Q: What surface of the target does this binder cover?

A: The target is a bacterial acyl carrier protein. The binder, a nanobody, is modelled against an acidic patch of loops and adjoining helices, where carboxylates mix with exposed backbone and hydrophobic side chains. All structures and binding outcomes here are computed predictions, not measured results.

Q: Here is the target: MDRNEIFEKVKKVFVEEFELDGNQIKKESHIFEELGLDSLDSVDLIVALEKEFNFKIDRAKDGPVITQIRTIEDILNYIESKKQSL

And the starting nanobody: QVQLQESGGGLVQAGGSLRLSCAASGRLGDRNSIGWFRQAPGKEREFVAAITWGRGITYDADSVKGRFAISRDNAKNTVYLQMNSLKPEDTAVYYCAAVDRSALRTTDGAYDYWGQGTQVTVSS

Computed backbone of the complex, before any changes:
Amino acid sequence: MDRNEIFEKVKKVFVEEFELDGNQIKKESHIFEELGLDSLDSVDLIVALEKEFNFKIDRAKDGPVITQIRTIEDILNYIESKKQSL
Amino acid sequence: QVQLQESGGGLVQAGGSLRLSCAASGRLGDRNSIGWFRQAPGKEREFVAAITWGRGITYDADSVKGRFAISRDNAKNTVYLQMNSLKPEDTAVYYCAAVDRSALRTTDGAYDYWGQGTQVTVSS
Repeated sequence: MDRNEIFEKVKKVFVEEFELDGNQIKKESHIFEELGLDSLDSVDLIVALEKEFNFKIDRAKDGPVITQIRTIEDILNYIESKKQSL
Repeated sequence: QVQLQESGGGLVQAGGSLRLSCAASGRLGDRNSIGWFRQAPGKEREFVAAITWGRGITYDADSVKGRFAISRDNAKNTVYLQMNSLKPEDTAVYYCAAVDRSALRTTDGAYDYWGQGTQVTVSS
């Protein structure tokens, strides 16, 4: 799965889970400061990403990386790292 | 519950301006988002603009970007839509809507509380 395919799936999650306009979602978009999600939305986002990509986020090992995620690009980088490690 | 009341609609010449108000009669909080939608005769209701109440983060539909501006006044518990450079195709009933969720939602089904609407008519 290449990076463009990952981006389209991430965009789908944001559109379907949070009812956002797909046109507002760019790789550089800030999840909280531009798209308006809050910390409770982050819980739903994590669950939706796990379902879309068929993996489980390991909070014990990946917690520090996850807390630094701010942009769509940061999500793409994280997912690529998990898919390559498998 | 939140009750919403729009005002400020009317008849205006093309190129003119109007400011719509949406007064809330319930407490809005950090997890509320407020949007403006519009419906022209024979068309589906479409998204215009949204704002997060707590942080004031905004998003405008492409069709109005640069012409319309959403804003809020926390002290008055009110959301505004400043409409400039109005065109005949902006003629519609404008609705204010609110939801108890953050994020800048753009579908009308995402919103739980709706005002009655205010008519905006732009003459050519």

How do they meet?

A: Counting sequentially along each chain, without antibody numbering, the binder's CDR1 reaches target Asp38 and Asp41 through Arg31. In CDR2, Arg55 hydrogen-bonds to the target backbone at Phe32, Gly36 and Leu37. CDR3 runs along target Leu35 to Asp38 and Phe18 to Asp21. All mutations are in the binder.

Q: What do Asn32Pro in CDR1 and Thr106Val and Gly109Arg in CDR3 do together?

A: The calculation favors this mutant, which becomes the current lead. Val106 gives up threonine's hydrogen bonds to the backbone of target Glu19 and Asp21, but keeps its main-chain bond to Glu19 and still rests against Asp21. Positions 32 and 109 have no lasting contact before or after. Proline may stiffen its loop and arginine may suit the acidic surface, but no mutation can be credited alone.

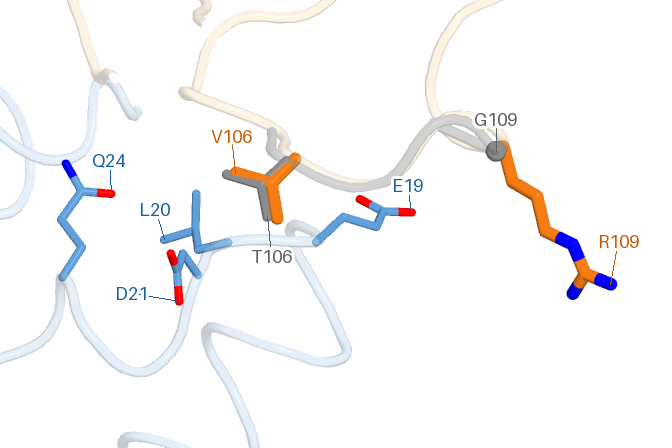
Thr106Val and Gly109Arg near target Glu19 and Asp21, with old side chains gray, new ones orange and target residues blue. In every panel, a dashed line is a polar contact in that particular model; the text goes by what most predictions agree on, which may be fewer bonds.

Q: How about Ile57Met and Tyr59Met in CDR2, with Thr107His in CDR3?

A: Predicted affinity is much lower. In the lead, Ile57 lies against target Glu33 and Glu34, Tyr59 hydrogen-bonds to Asp21, and Thr107 touches Glu19. Methionine cannot replace the tyrosine hydroxyl, which may contribute, but the mutant has no reliable placement to inspect.

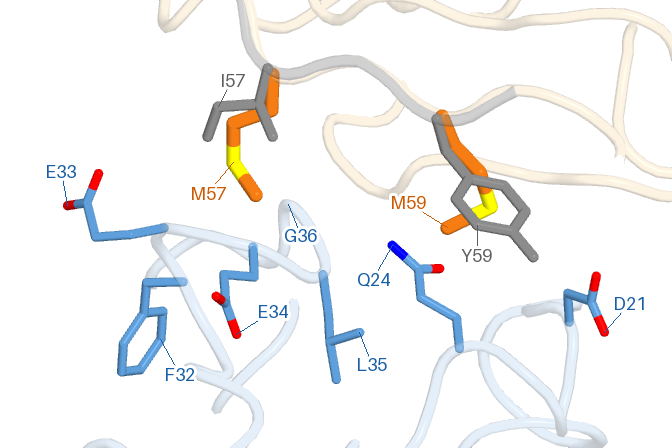
Ile57Met and Tyr59Met, overlaid on the earlier pose, near target Asp21, Glu33 and Glu34.

Q: And Arg31Asn, Thr52Val and Ser102Asn, one in each CDR?

A: They are strongly disfavored by the calculation, and the binding geometry becomes uncertain. Neutral asparagine cannot form Arg31's salt bridges with target Asp38 and Asp41. Thr52 only grazes target Gly36, while Ser102 hydrogen-bonds to that glycine's backbone and sits against Asp38.

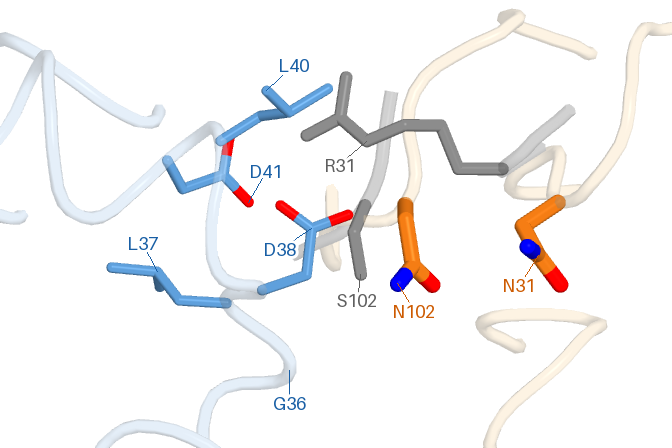
Ser102Asn and Arg31Asn, overlaid on the earlier pose, near target Gly36, Asp38 and Asp41.

Q: What does Ser102Asn do alone?

A: Predicted affinity is again far lower, with no trustworthy pose. Asparagine can hydrogen-bond too, so its greater size or different geometry probably fits poorly beside target Gly36 and Asp38. This mutation could account for the previous result by itself, leaving the cost of the other two unknown.

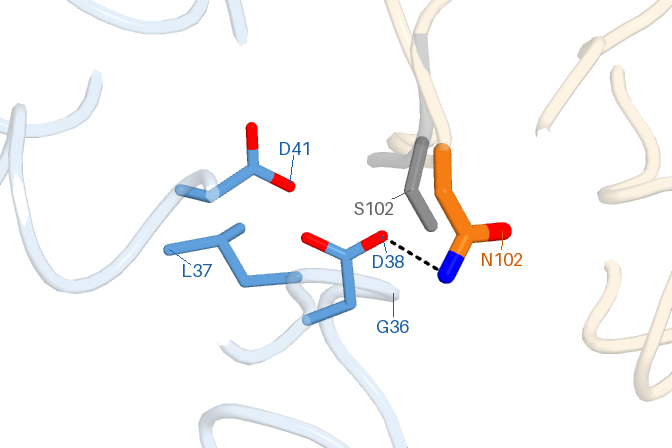
Ser102Asn beside target Gly36, Leu37, Asp38 and Asp41.

Q: What about Arg105Gly in CDR3?

A: The calculation strongly disfavors it. The lead's Arg105 lies on target Phe18 and Glu19 and forms a salt bridge with Glu19, whereas glycine scarcely reaches them. Binder Thr107 and Arg109 pick up polar contacts with Glu19, but Ala103 and Leu104 lose their main-chain bonds to target Gly36 and Leu35. The arginine seems to hold the surrounding loop in place as well as supplying charge.

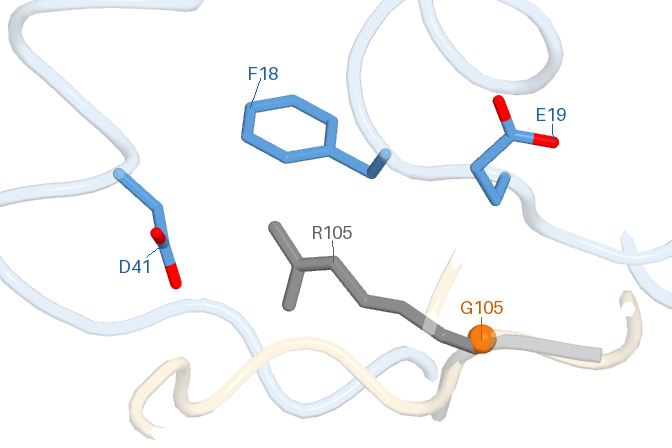
Arg105Gly near target Phe18, Glu19 and Asp41.

Q: Suppose the mutations are Arg31Ser, Tyr59Phe and Arg105Glu?

A: Predicted affinity is far lower, and no clear pose emerges. Both salt-bridging arginines go, along with the hydroxyl that bonds to target Asp21. Glu105 would also put negative charge beside target Glu19, where repulsion is likely.

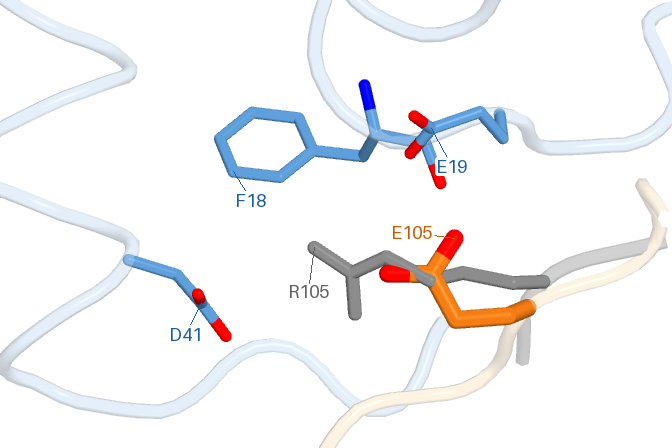
Arg105Glu, overlaid on the earlier pose, near target Phe18, Glu19 and Asp41.

Q: How do Ser102Val, Arg105Met and Thr107Tyr fare, all in CDR3?

A: This mutant is heavily disfavored by the calculation, which cannot place it reliably. Valine lacks serine's hydroxyl for target Gly36, methionine has length but no charge for Glu19, and tyrosine adds bulk beside that same glutamate. Any of these could matter.

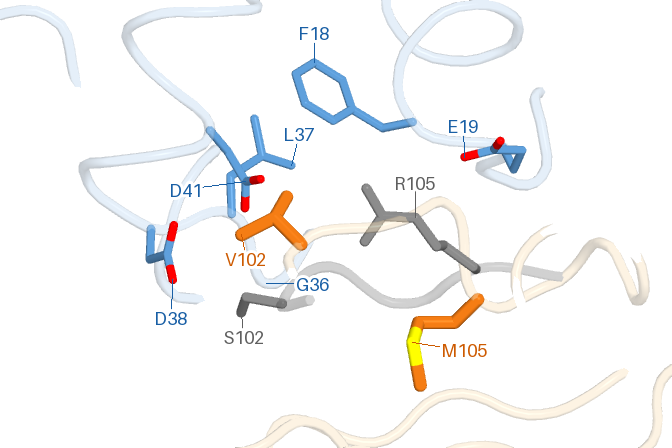
Ser102Val and Arg105Met, overlaid on the earlier pose, near target Phe18, Glu19, Gly36 and Asp38.

Q: And Pro32Ala with Arg105Leu and Val106Thr?

A: Predicted affinity is much lower, with the pose unresolved. Position 32 has no stable contact to lose, and Thr106 restores a residue that the starting interface accommodates. Suspicion therefore falls on Leu105, which cannot pair with the charge of target Glu19, though it is not isolated here.

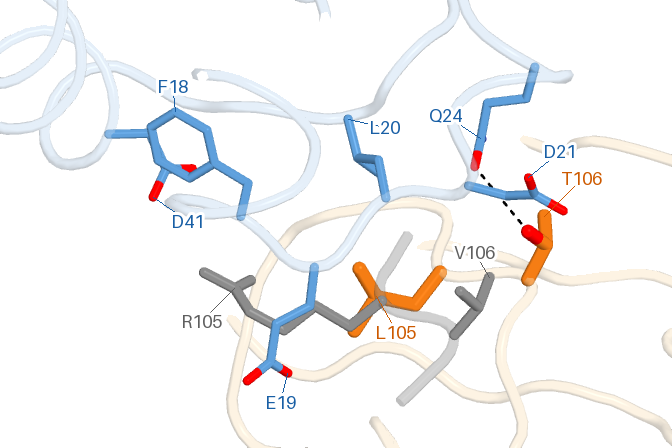
Arg105Leu and Val106Thr near target Phe18, Glu19 and Asp21.

Q: What happens with Tyr59Phe by itself?

A: It is disfavored by the calculation, though less severely. The ring still lies against target Asp21 and Gln24, but the hydrogen bond to Asp21 disappears. Since only the hydroxyl is removed, that bond appears to be worth keeping.

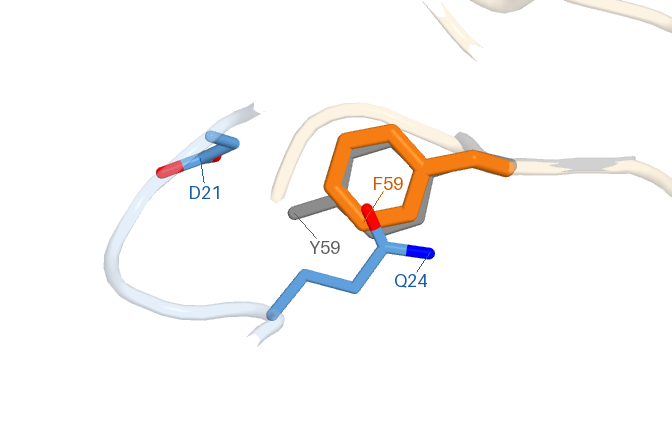
Tyr59Phe beside target Asp21 and Gln24.

Q: What of Arg31Trp, Tyr59Pro and Leu104Pro, spread over the three CDRs?

A: Predicted affinity is far lower, and the placement is uncertain. Tryptophan removes the charge facing target Asp38 and Asp41, and Pro59 removes both ring and hydroxyl. Leu104 bonds main chain to main chain with target Leu35, an arrangement that proline, rigid and without an amide hydrogen, may disrupt.

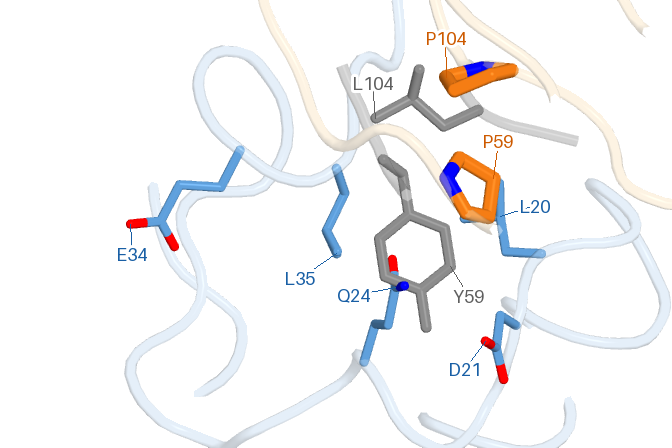
Leu104Pro and Tyr59Pro near target Asp21, Gln24 and Leu35.

Q: How about Ser33Thr and Ile34Met in CDR1, plus Val99Thr in CDR3?

A: Predicted affinity is higher, and this mutant takes over as the current lead. None of these positions holds a contact with the target, before or after. Binder Ser102, however, gains a hydrogen bond to target Asp41 while losing its bond to Gly36 and its packing against Asp38. The mutations may reposition the loops indirectly, and their separate shares are unknown.

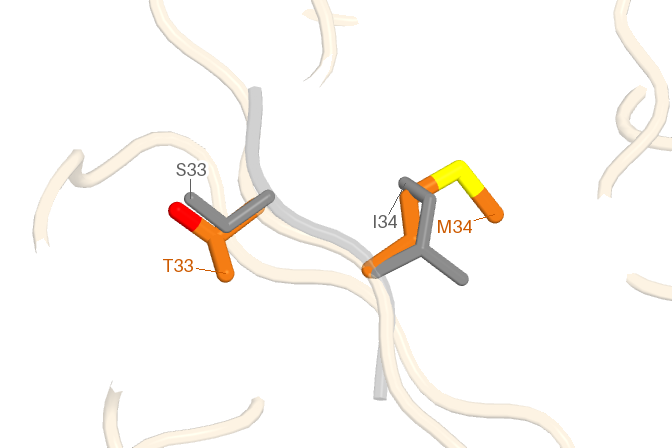
Ser33Thr and Ile34Met, with no target residue near enough to draw.

Q: And Trp53Ile in CDR2?

A: The calculation favors it, so it joins the current lead. Neither tryptophan nor isoleucine touches the target consistently, and the contacts do not explain the gain.

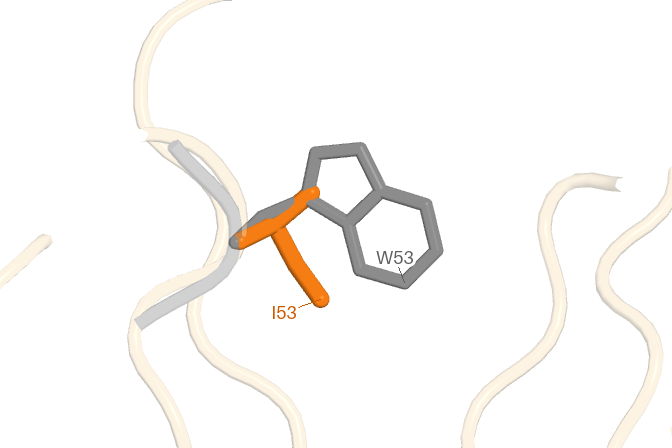
Trp53Ile, with no target residue within drawing range.

Q: What does Leu104Phe do in CDR3?

A: Predicted affinity is much lower. Phenylalanine keeps the main-chain bond and packing with target Leu35 and extends to Glu34 and Gly36, while binder Arg105 gains a bond to the Phe18 backbone. But binder Ile57 loses touch with Glu34, and Ala110 with Glu19. The larger ring may displace its neighbors, so new contacts need not mean a better fit.

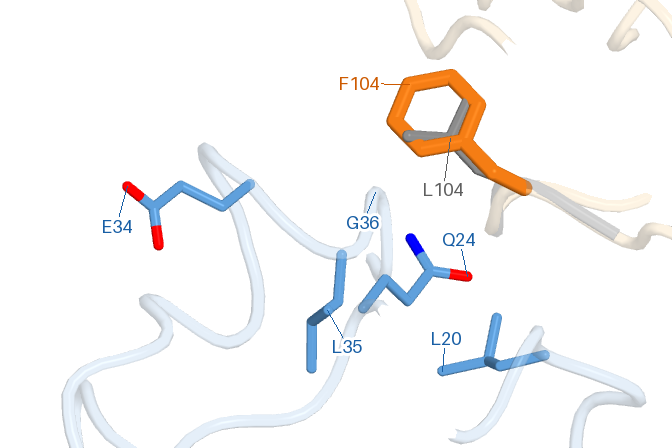
Leu104Phe near target Glu34, Leu35 and Gly36.

Q: What if Leu104Phe comes with Ser102Leu and Arg105Asp?

A: The combination is strongly disfavored by the calculation and has no dependable pose. Leucine cannot make the hydrogen bonds that Ser102 now forms with target Asp38 and Asp41, and Asp105 would face Glu19 with like charge. Both accompany a mutation that is already costly alone.

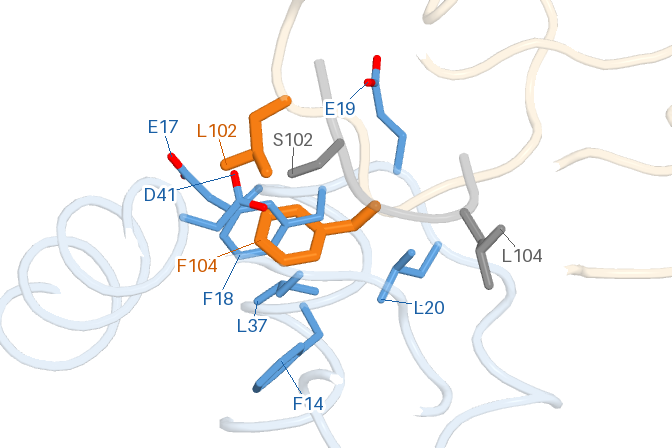
Leu104Phe and Ser102Leu, overlaid on the earlier pose, near target Phe18, Leu37 and Asp41.

Q: How do Tyr59Phe, Ala103Thr and Val106Ala compare with the lead?

A: Their predicted affinity is far lower, with no settled geometry. Beyond the lost hydroxyl at 59, threonine may crowd the spot where Ala103 bonds to the backbone of target Gly36 and touches Leu37. Alanine at 106 also offers less surface to target Asp21.

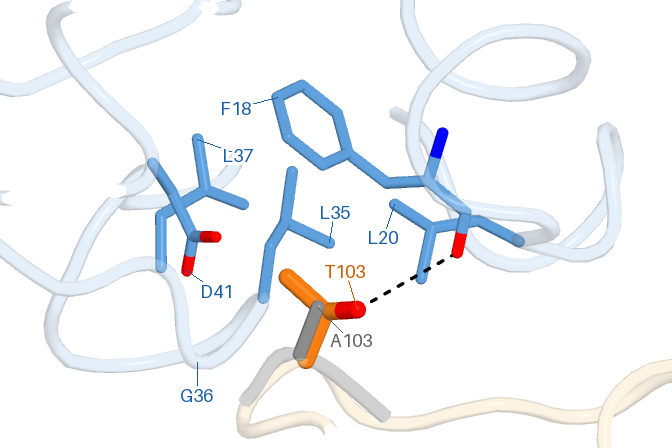
Ala103Thr near target Leu35, Gly36 and Leu37.

Q: And Ile57Ser and Tyr59Thr with Arg105Asn?

A: The calculation strongly disfavors this mutant and leaves its pose in doubt. All three side chains shrink, probably weakening packing against target Glu33, Glu34, Gln24 and Phe18. Although polar, the replacements may fall short of Asp21 and Glu19, and asparagine cannot form a salt bridge.

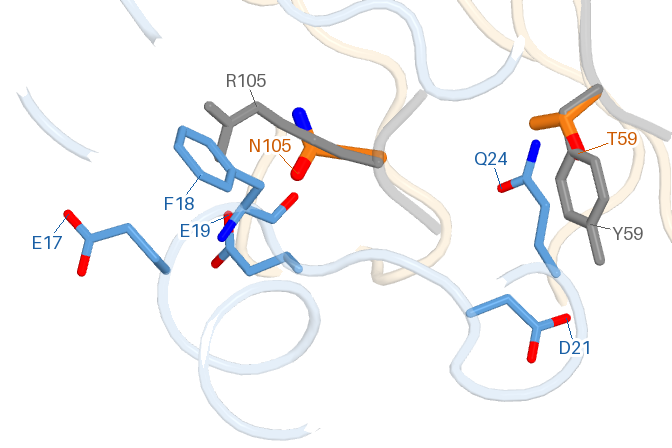
Arg105Asn and Tyr59Thr, overlaid on the earlier pose, near target Phe18, Glu19, Asp21 and Gln24.

Q: Which design is best overall?

A: The one carrying Asn32Pro, Ser33Thr, Ile34Met, Trp53Ile, Val99Thr, Thr106Val and Gly109Arg. Its predicted affinity is far higher than the starting design's, and its interface is modelled with confidence.

Its sequence is: QVQLQESGGGLVQAGGSLRLSCAASGRLGDRPTMGWFRQAPGKEREFVAAITIGRGITYDADSVKGRFAISRDNAKNTVYLQMNSLKPEDTAVYYCAATDRSALRVTDRAYDYWGQGTQVTVSS

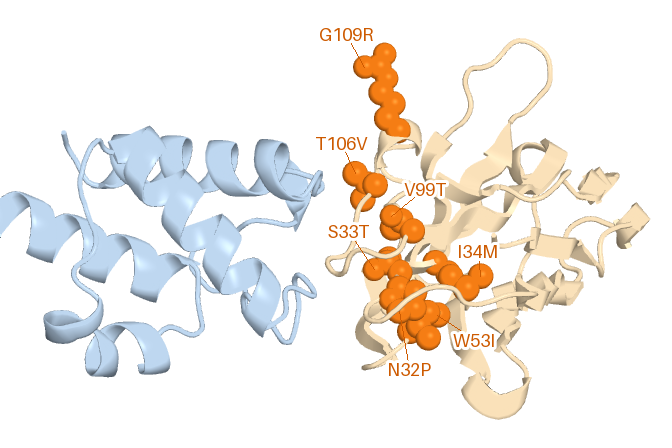
The final complex, with the target pale blue, the binder pale orange and side chains that differ from the start as orange spheres.

Q: What does this target want from a binder?

A: The predictions favor keeping the central contacts and varying residues around them. Single mutations support a long, positive arginine at binder position 105 for target Phe18 and Glu19, a small serine at 102 near Asp38 and Asp41, leucine at 104 against Leu35, and tyrosine's hydroxyl at 59 for Asp21.

The modelled interface also uses Arg31 for salt bridges, Arg55 for backbone hydrogen bonds, Ile57 for packing, and Ala103 and Val106 for main-chain pairing, though none is tested alone. The calculation disfavors extra bulk at 102 or 104, removing the hydroxyl at 59, and every mutant that replaces Arg105. The predicted gains come mostly with changes at positions that have no direct contact, where the supporting loops appear to leave room for improvement.